Scientist: The starting design is an antibody Fv against a reverse transcriptase-like protein from a Candidatus Lokiarchaeota archaeon, with each chain numbered sequentially.

Target: MVEPLKIYIDGASRGNPGPASCAYLIQKDGKIIKKEARFLGKKTNNEAEYHGIIMALTRAKKYTNDIVYLHSDSQLAIRQLKGEYKVRAANLRMLFNRVKNLLENFENYKLFHLNRDDEFIKICDKMCNDTLDSQGF

Starting design: VH: EVKLLESGGGLVQPGGSQKLSCAASGFDVKDSDMSWVRQAPGKGLEWIGEILNKRGKANYTPSLKDKFIISRDNAKNTLYLQMSKVRSEDTALYYCARETVTGLGYWGQGTTLTVSS VL: DIVMTQAAFSNPVTLGTSASISCRSSKSLSYLFGYSYLYWYLQKPGQSPQLLIYQISNRLSGVPDRFSSSGSGTDFTLRISRVEAEDVGVYYCAQFSRLRYTFGGGTKLEIK

Backbone model:
Amino acid sequence: MVEPLKIYIDGASRGNPGPASCAYLIQKDGKIIKKEARFLGKKTNNEAEYHGIIMALTRAKKYTNDIVYLHSDSQLAIRQLKGEYKVRAANLRMLFNRVKNLLENFENYKLFHLNRDDEFIKICDKMCNDTLDSQGF
Amino acid sequence: EVKLLESGGGLVQPGGSQKLSCAASGFDVKDSDMSWVRQAPGKGLEWIGEILNKRGKANYTPSLKDKFIISRDNAKNTLYLQMSKVRSEDTALYYCARETVTGLGYWGQGTTLTVSS
Amino acid sequence: DIVMTQAAFSNPVTLGTSASISCRSSKSLSYLFGYSYLYWYLQKPGQSPQLLIYQISNRLSGVPDRFSSSGSGTDFTLRISRVEAEDVGVYYCAQFSRLRYTFGGGTKLEIK
């Protein structure tokens, strides 16, 4: 049985839109094997979340072609990716299409909404905030 | 409005084959992970398997994988459950369900398959 | 494979009092894979199942706050305060792991 690669995402913006960052971590067998954060410039919260997903799925290709579990505390992003909500904003639609294409690199994937108090989501949240703080925002 | 309507049940002889349908409206089946779940008379729920969005890969409960084939027709917006060599233990109410952000959030009313002994 | 175990019947309750429904997994859901993919469903008489709670303790929109759920490891509990007649039905826990759902056997809520 192949163990899934577990991905946790957060995006943050100070102002909506405003200075934004995204972060992810990749966990396998209970261990964080990669984490990364990036300053995004001026973005909305929703754009930041999608950028985090794109960054994470791009990196995940280096670790597996098989099973990915993607976790986010953004119900909007997860509902859009699961087909519950339409993506109407043109900016989000481009990012949405990039995510859908990246997901095709994996044999199986599942998308989960997690509460903000999840251990790994909190790590990503801190990385986002640290990134914004380092930029003076 | 999301709706799911199962059909294709009825009375079947042991050893036969059957194909159940789930007509969907209010969303595109290709955009959701879709499941089949059955419930034998007086028994609990048993997840049979799912078909994943877009790619259409299916995953099954391991003990059931050689008995069932899940497929879909995106043009007809319809999910299918093909079963072979049916036995009396396959008598059940068969539901299709749509996975949402929170779990199996939408269910049809089910279609009953009865396998005569 | 993870087996979810429930008693077939709850202790009968009087309307307006509290009920508890237990669910036990054969393996730790918190420890083994570091996730909390546990769900509760209600099947009212003659109806299809409906999702009530996801990820152990999160209620779906529209589910009354008299429903609550907690647990970790192998032991999970759904609590219903101030039980109403509409709460009658069979309650199923379910977990997701290894690309599949597994349901408990269901617990029938009975009212005196």

How does it sit?

Colleague: Heavy-chain loops cover the target's K82 and E104 to K110, while light-chain loops lie across its strands at Y69, H71 and F112. All structures and outcomes here are computed, not measured.

Scientist: Heavy-chain E99 forms salt bridges with target K82 and K110. How does E99R compare with the start?

Colleague: Predicted binding is far worse, with no reliable placement. Putting a positive charge between two lysines probably turns attraction into repulsion.

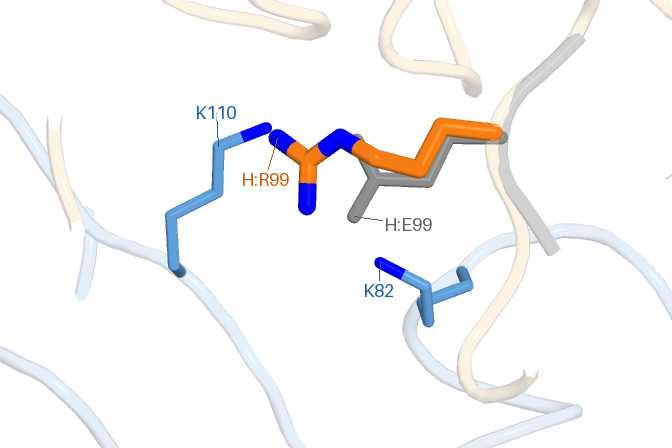
Heavy-chain E99R overlaid on the earlier pose near target K82 and K110, with the old side chain gray, the new orange and target residues blue. These views use one predicted model apiece and draw its polar contacts as dashes; only those that persist from model to model count as bonds in the text.

Scientist: Light-chain G34 grazes target K6, and light-chain F96 rests against target Y69, K110 and F112. True or false: G34K+F96L weakens binding.

Colleague: False; predicted binding barely shifts, so we keep the start. The lysine makes only glancing contacts. Leucine misses Y69 but retains the other two, which may suffice.

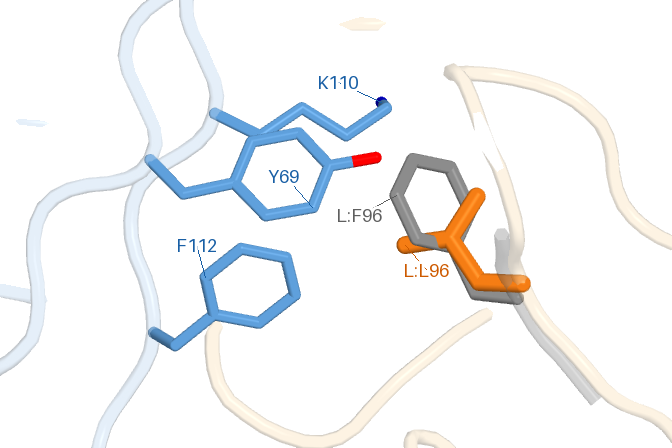
Light-chain F96L with target Y69, K110 and F112.

Scientist: Heavy-chain D31 brushes target K82 and G83. Light-chain Y37 contacts target Y69, H71 and F112, hydrogen-bonding to H71. Estimate the effect of D31E+Y37V.

Colleague: It likely impairs binding, and the model cannot place it confidently. I suspect the lost tyrosine ring and hydroxyl, but the mutations aren't separated.

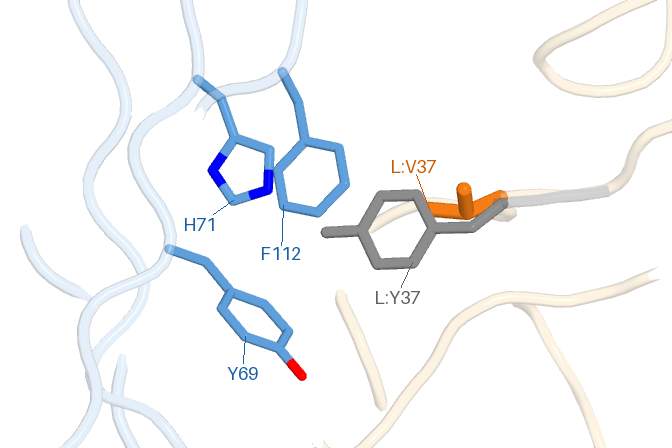
Light-chain Y37V with target Y69, H71 and F112.

Scientist: Heavy-chain D33 makes a salt bridge with target K110. Would switching to D33F improve our binder?

Colleague: Yes, a large predicted improvement, making it the best design so far. Phenylalanine packs against target Y109 and K110, and heavy-chain T100 gains a backbone hydrogen bond to target K82. With heavy-chain E50 and E99 already pairing with K110, covering its hydrocarbon stem probably pays more than a third acid.

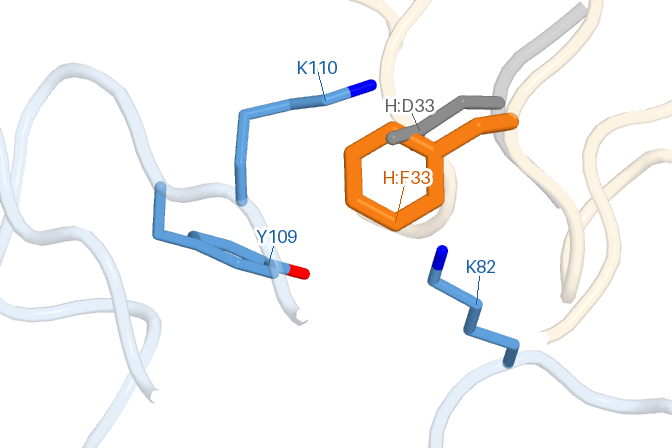
Heavy-chain D33F with target K82, Y109 and K110.

Scientist: Heavy-chain E50 both packs and pairs with target K110; light-chain Y31 has no consistent partner. Does E50H+Y31R compromise binding?

Colleague: Yes, severely in the prediction, leaving no trustworthy arrangement. Losing an acid beside K110 could explain it, though the arginine may contribute.

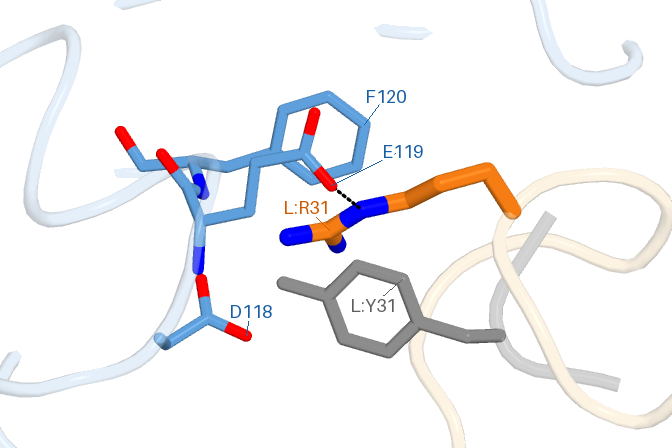
Light-chain Y31R with target D118, E119 and F120.

Scientist: Heavy-chain T100 lies against target E84, its backbone hydrogen-bonding to target K82. Does binding rise when T100Q joins light-chain Y31R?

Colleague: No, predicted binding falls sharply, again without a dependable placement. Glutamine may fit the loop poorly, but Y31R appears in both these mutants and could be responsible.

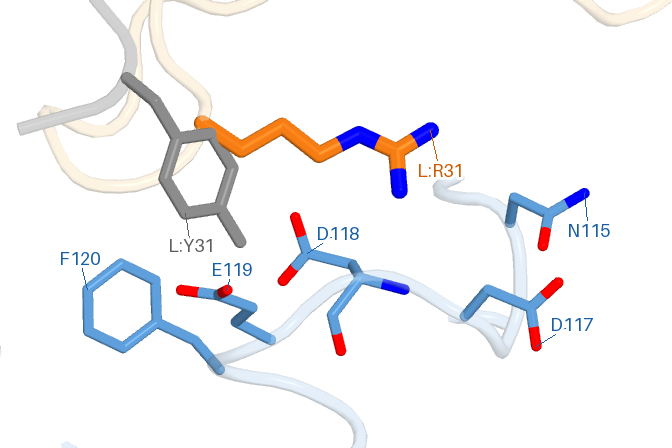
Light-chain Y31R with target N115 and D117 to F120.

Scientist: Light-chain Q55 touches target L114 and hydrogen-bonds to the target's N115 backbone. How does Q55K compare with the best design so far?

Colleague: It is predicted to bind worse. Lysine bonds to the target's H113 backbone instead, and light-chain Y54 loses its hydrogen bond to H113. A neutral amide seems to suit this network better.

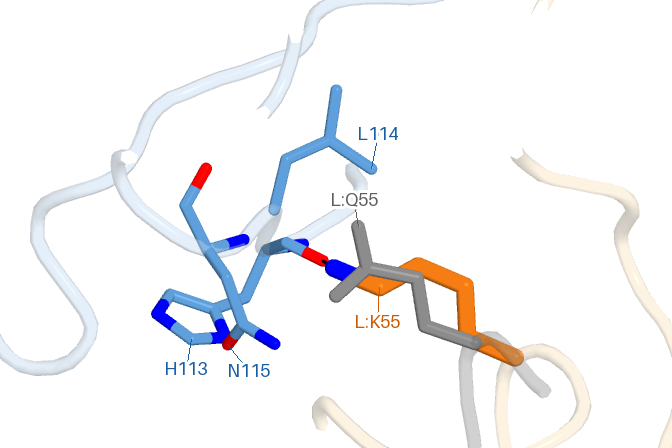
Light-chain Q55K with target H113, L114 and N115.

Scientist: Heavy-chain V101 sits against target I78, R79 and H113, with a backbone hydrogen bond to target E84. Light-chain F33 skims target Q27. True or false: V101I+F33N weakens binding.

Colleague: False, predicted binding strengthens, and both mutations carry forward. Isoleucine packs against R79 and H113, with backbone hydrogen bonds to target K82 and H113. Asparagine meets target F120, and light-chain L32 and Y37 engage target K6. Both loops may seat better, but neither mutation earns sole credit.

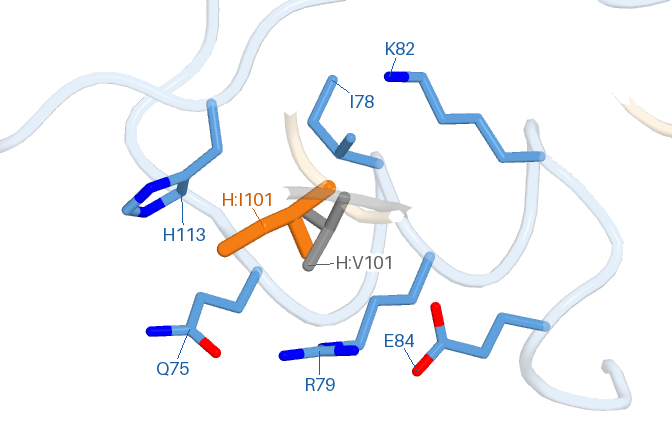
Heavy-chain V101I with target Q75, I78, R79, K82, E84 and H113.

Scientist: Light-chain Y37 now contacts target K6, Y69, H71 and F112, while light-chain Y39 just reaches F112. Your estimate for Y37N+Y39L?

Colleague: It likely impairs binding. Asparagine only grazes F112, and leucine has no lasting contact. As with valine at 37, a small side chain probably cannot span this aromatic patch.

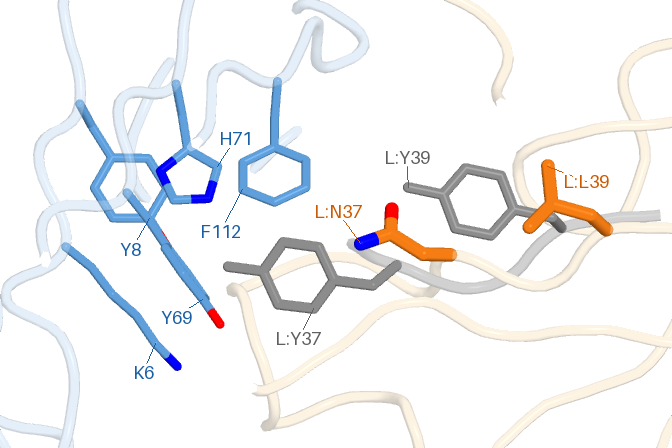
Light-chain Y37N+Y39L with target K6, Y8, Y69, H71 and F112.

Scientist: Light-chain S36 lies against target L114. Would S36G+Y39H, which also replaces that light-chain tyrosine near target F112, be an upgrade?

Colleague: No, a predicted setback. Neither new residue holds a contact, and light-chain N33, Y37 and Q55 each lose one. Glycine may loosen the loop, or Y39 may support its neighbors.

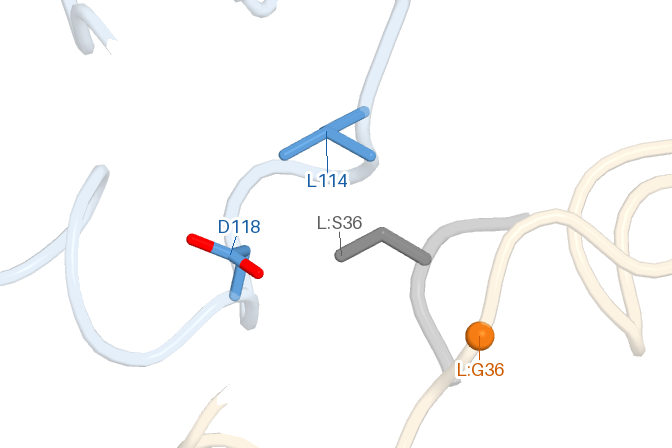
Light-chain S36G with target L114 and D118.

Scientist: Heavy-chain I101 contacts target R79, K82 and H113. Light-chain L32 touches target D29, and its backbone bonds to target K6. Does I101V+L32S compromise binding?

Colleague: Yes, the model expects it to. Valine resumes its earlier contacts, serine makes only faint ones, and light-chain Y37 loses target K6 and Y69. Reduced hydrophobic bulk at either site could be the cause.

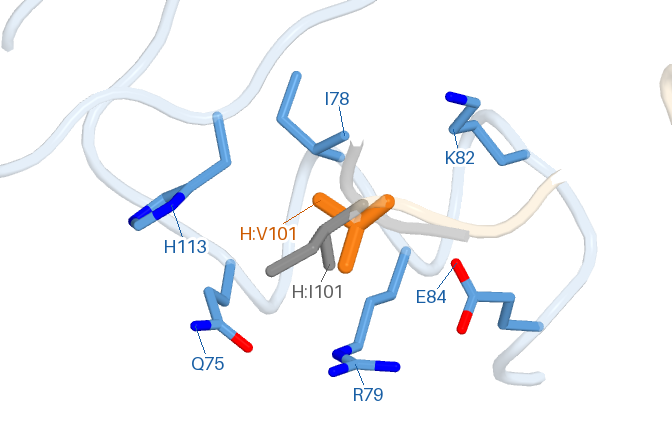
Heavy-chain I101V with target Q75, I78, R79, K82, E84 and H113.

Scientist: Heavy-chain D31 lightly touches target L81, K82 and G83, and light-chain Y101 grazes target K110. Does binding rise after D31S+Y101K?

Colleague: No, it falls steeply in the prediction. Serine stays peripheral, but the new lysine sits close to K110. The binder shifts, and heavy-chain F33 and E50 stop packing there. Charge repulsion is a plausible cause.

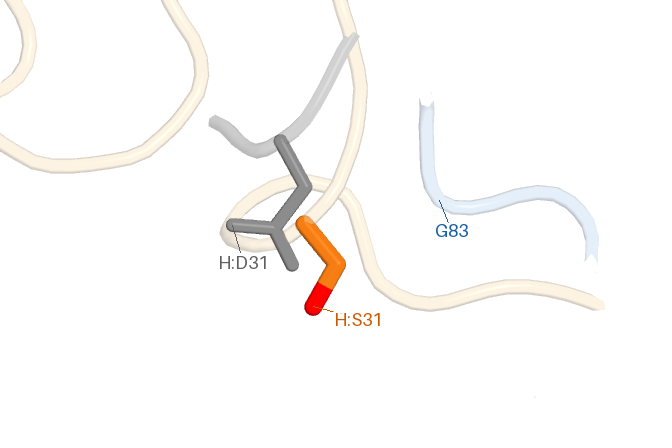
Heavy-chain D31S with target G83.

Scientist: Heavy-chain T100 still contacts target K82 and E84, and light-chain Y37 covers the aromatic patch. How does T100Y+Y37D compare?

Colleague: Predicted binding is far worse, and no convincing complex emerges. Tyrosine may crowd the heavy-chain loop, while aspartate removes the light-chain ring; either could be enough.

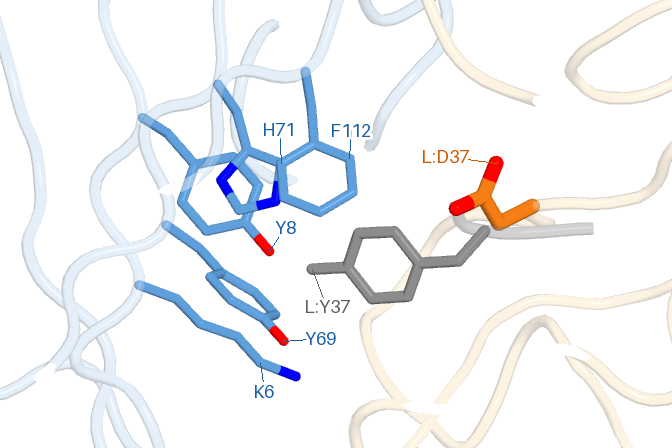
Light-chain Y37D with target K6, Y8, Y69, H71 and F112.

Scientist: Heavy-chain N53 now only brushes target Y109, and light-chain Y35 has no regular partner. True or false: N53P+Y35F weakens binding.

Colleague: False, it is predicted to bind more strongly and becomes the best design so far. Phenylalanine packs against target L114. Proline touches little, but heavy-chain L52 gains target Y109 and heavy-chain K54 bonds to target N101, although heavy-chain R55 loses a salt bridge. Proline may shape its loop, and phenylalanine suits a nonpolar neighbor; their shares are unknown.

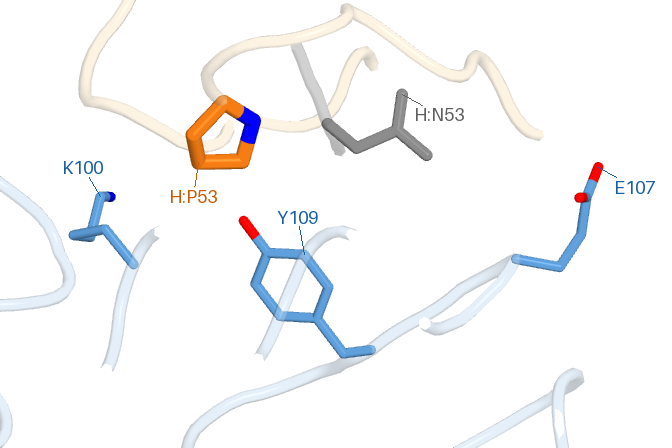
Heavy-chain N53P with target K100, E107 and Y109.

Scientist: Light-chain Y31 now rests on target K6, and light-chain framework residue Y54 skims target H113. Your estimate for Y31H+Y54R?

Colleague: It likely maintains binding, so neither is adopted. Histidine hydrogen-bonds to K6 and arginine to H113, while heavy-chain E99 loses packing against target K82. The new bonds may merely replace bonds to water.

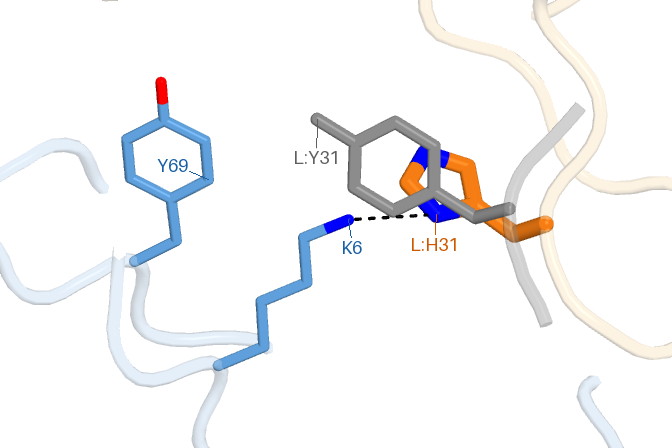
Light-chain Y31H with target K6 and Y69.

Scientist: Heavy-chain P53 lightly contacts target K100, E104 and Y109; light-chain F35 sits on target L114. Would P53Y+F35M be an improvement?

Colleague: No, a predicted step back. Tyrosine packs against target K100, Y109 and L111 and adds hydrogen bonds, while methionine loses L114. That loss or proline's missing rigidity may matter, but the contacts don't settle it.

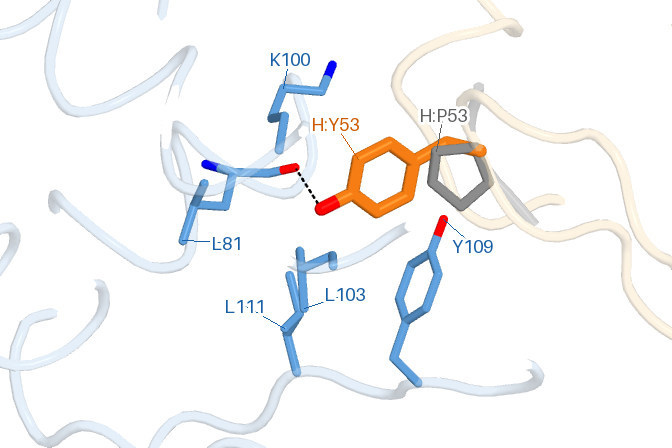
Heavy-chain P53Y with target L81, K100, L103, Y109 and L111.

Scientist: Heavy-chain R55 forms a salt bridge with target E104 and hydrogen-bonds to the target's F106 and E107 backbone. Light-chain F96 still covers target Y69, K110 and F112. Does R55G+F96L compromise binding?

Colleague: Yes, predicted binding drops. Glycine hardly reaches E104, and leucine again misses Y69. Since F96L was tolerated in an earlier mutant, losing arginine's network is the likelier cause.

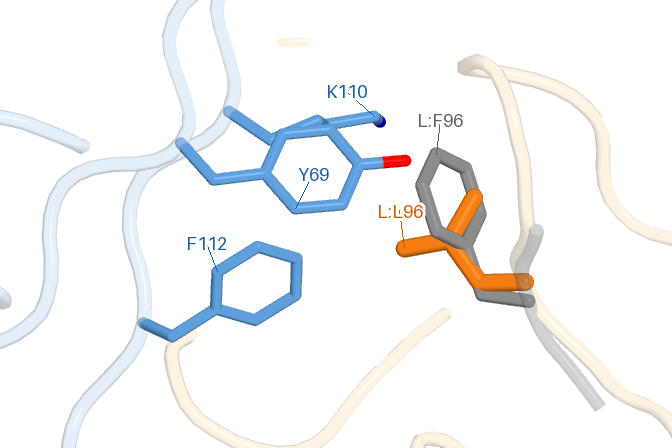
Light-chain F96L with target Y69, K110 and F112.

Scientist: Which design is best overall?

Colleague: The one with heavy-chain D33F+N53P+V101I and light-chain F33N+Y35F. It is predicted to bind far better than the start, with a confidently modelled interface.

Final design: VH: EVKLLESGGGLVQPGGSQKLSCAASGFDVKDSFMSWVRQAPGKGLEWIGEILPKRGKANYTPSLKDKFIISRDNAKNTLYLQMSKVRSEDTALYYCARETITGLGYWGQGTTLTVSS VL: DIVMTQAAFSNPVTLGTSASISCRSSKSLSYLNGFSYLYWYLQKPGQSPQLLIYQISNRLSGVPDRFSSSGSGTDFTLRISRVEAEDVGVYYCAQFSRLRYTFGGGTKLEIK

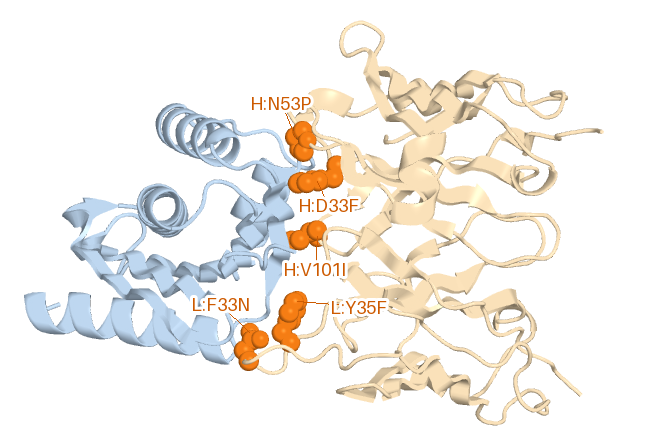
The final complex, target pale blue and binder pale orange, with side chains that differ from the start as orange spheres.

Scientist: What does this target want from a binder?

Colleague: Around target K82, Y109 and K110, the predictions favor an aromatic ring at heavy-chain 33, alongside the acids at heavy-chain 99 and probably 50. They also favor keeping heavy-chain R55 for target E104 and the nearby backbone, light-chain Y37 for target Y69, H71 and F112, and neutral light-chain Q55 beside target H113 to N115.

Evidence from paired mutations more tentatively supports heavy-chain P53, compact T100 and hydrophobic I101, together with light-chain N33 by target F120 and light-chain F35 on target L114.

The predictions argue against adding positive charge near target K110, shrinking light-chain Y37, or assuming that extra contacts mean tighter binding.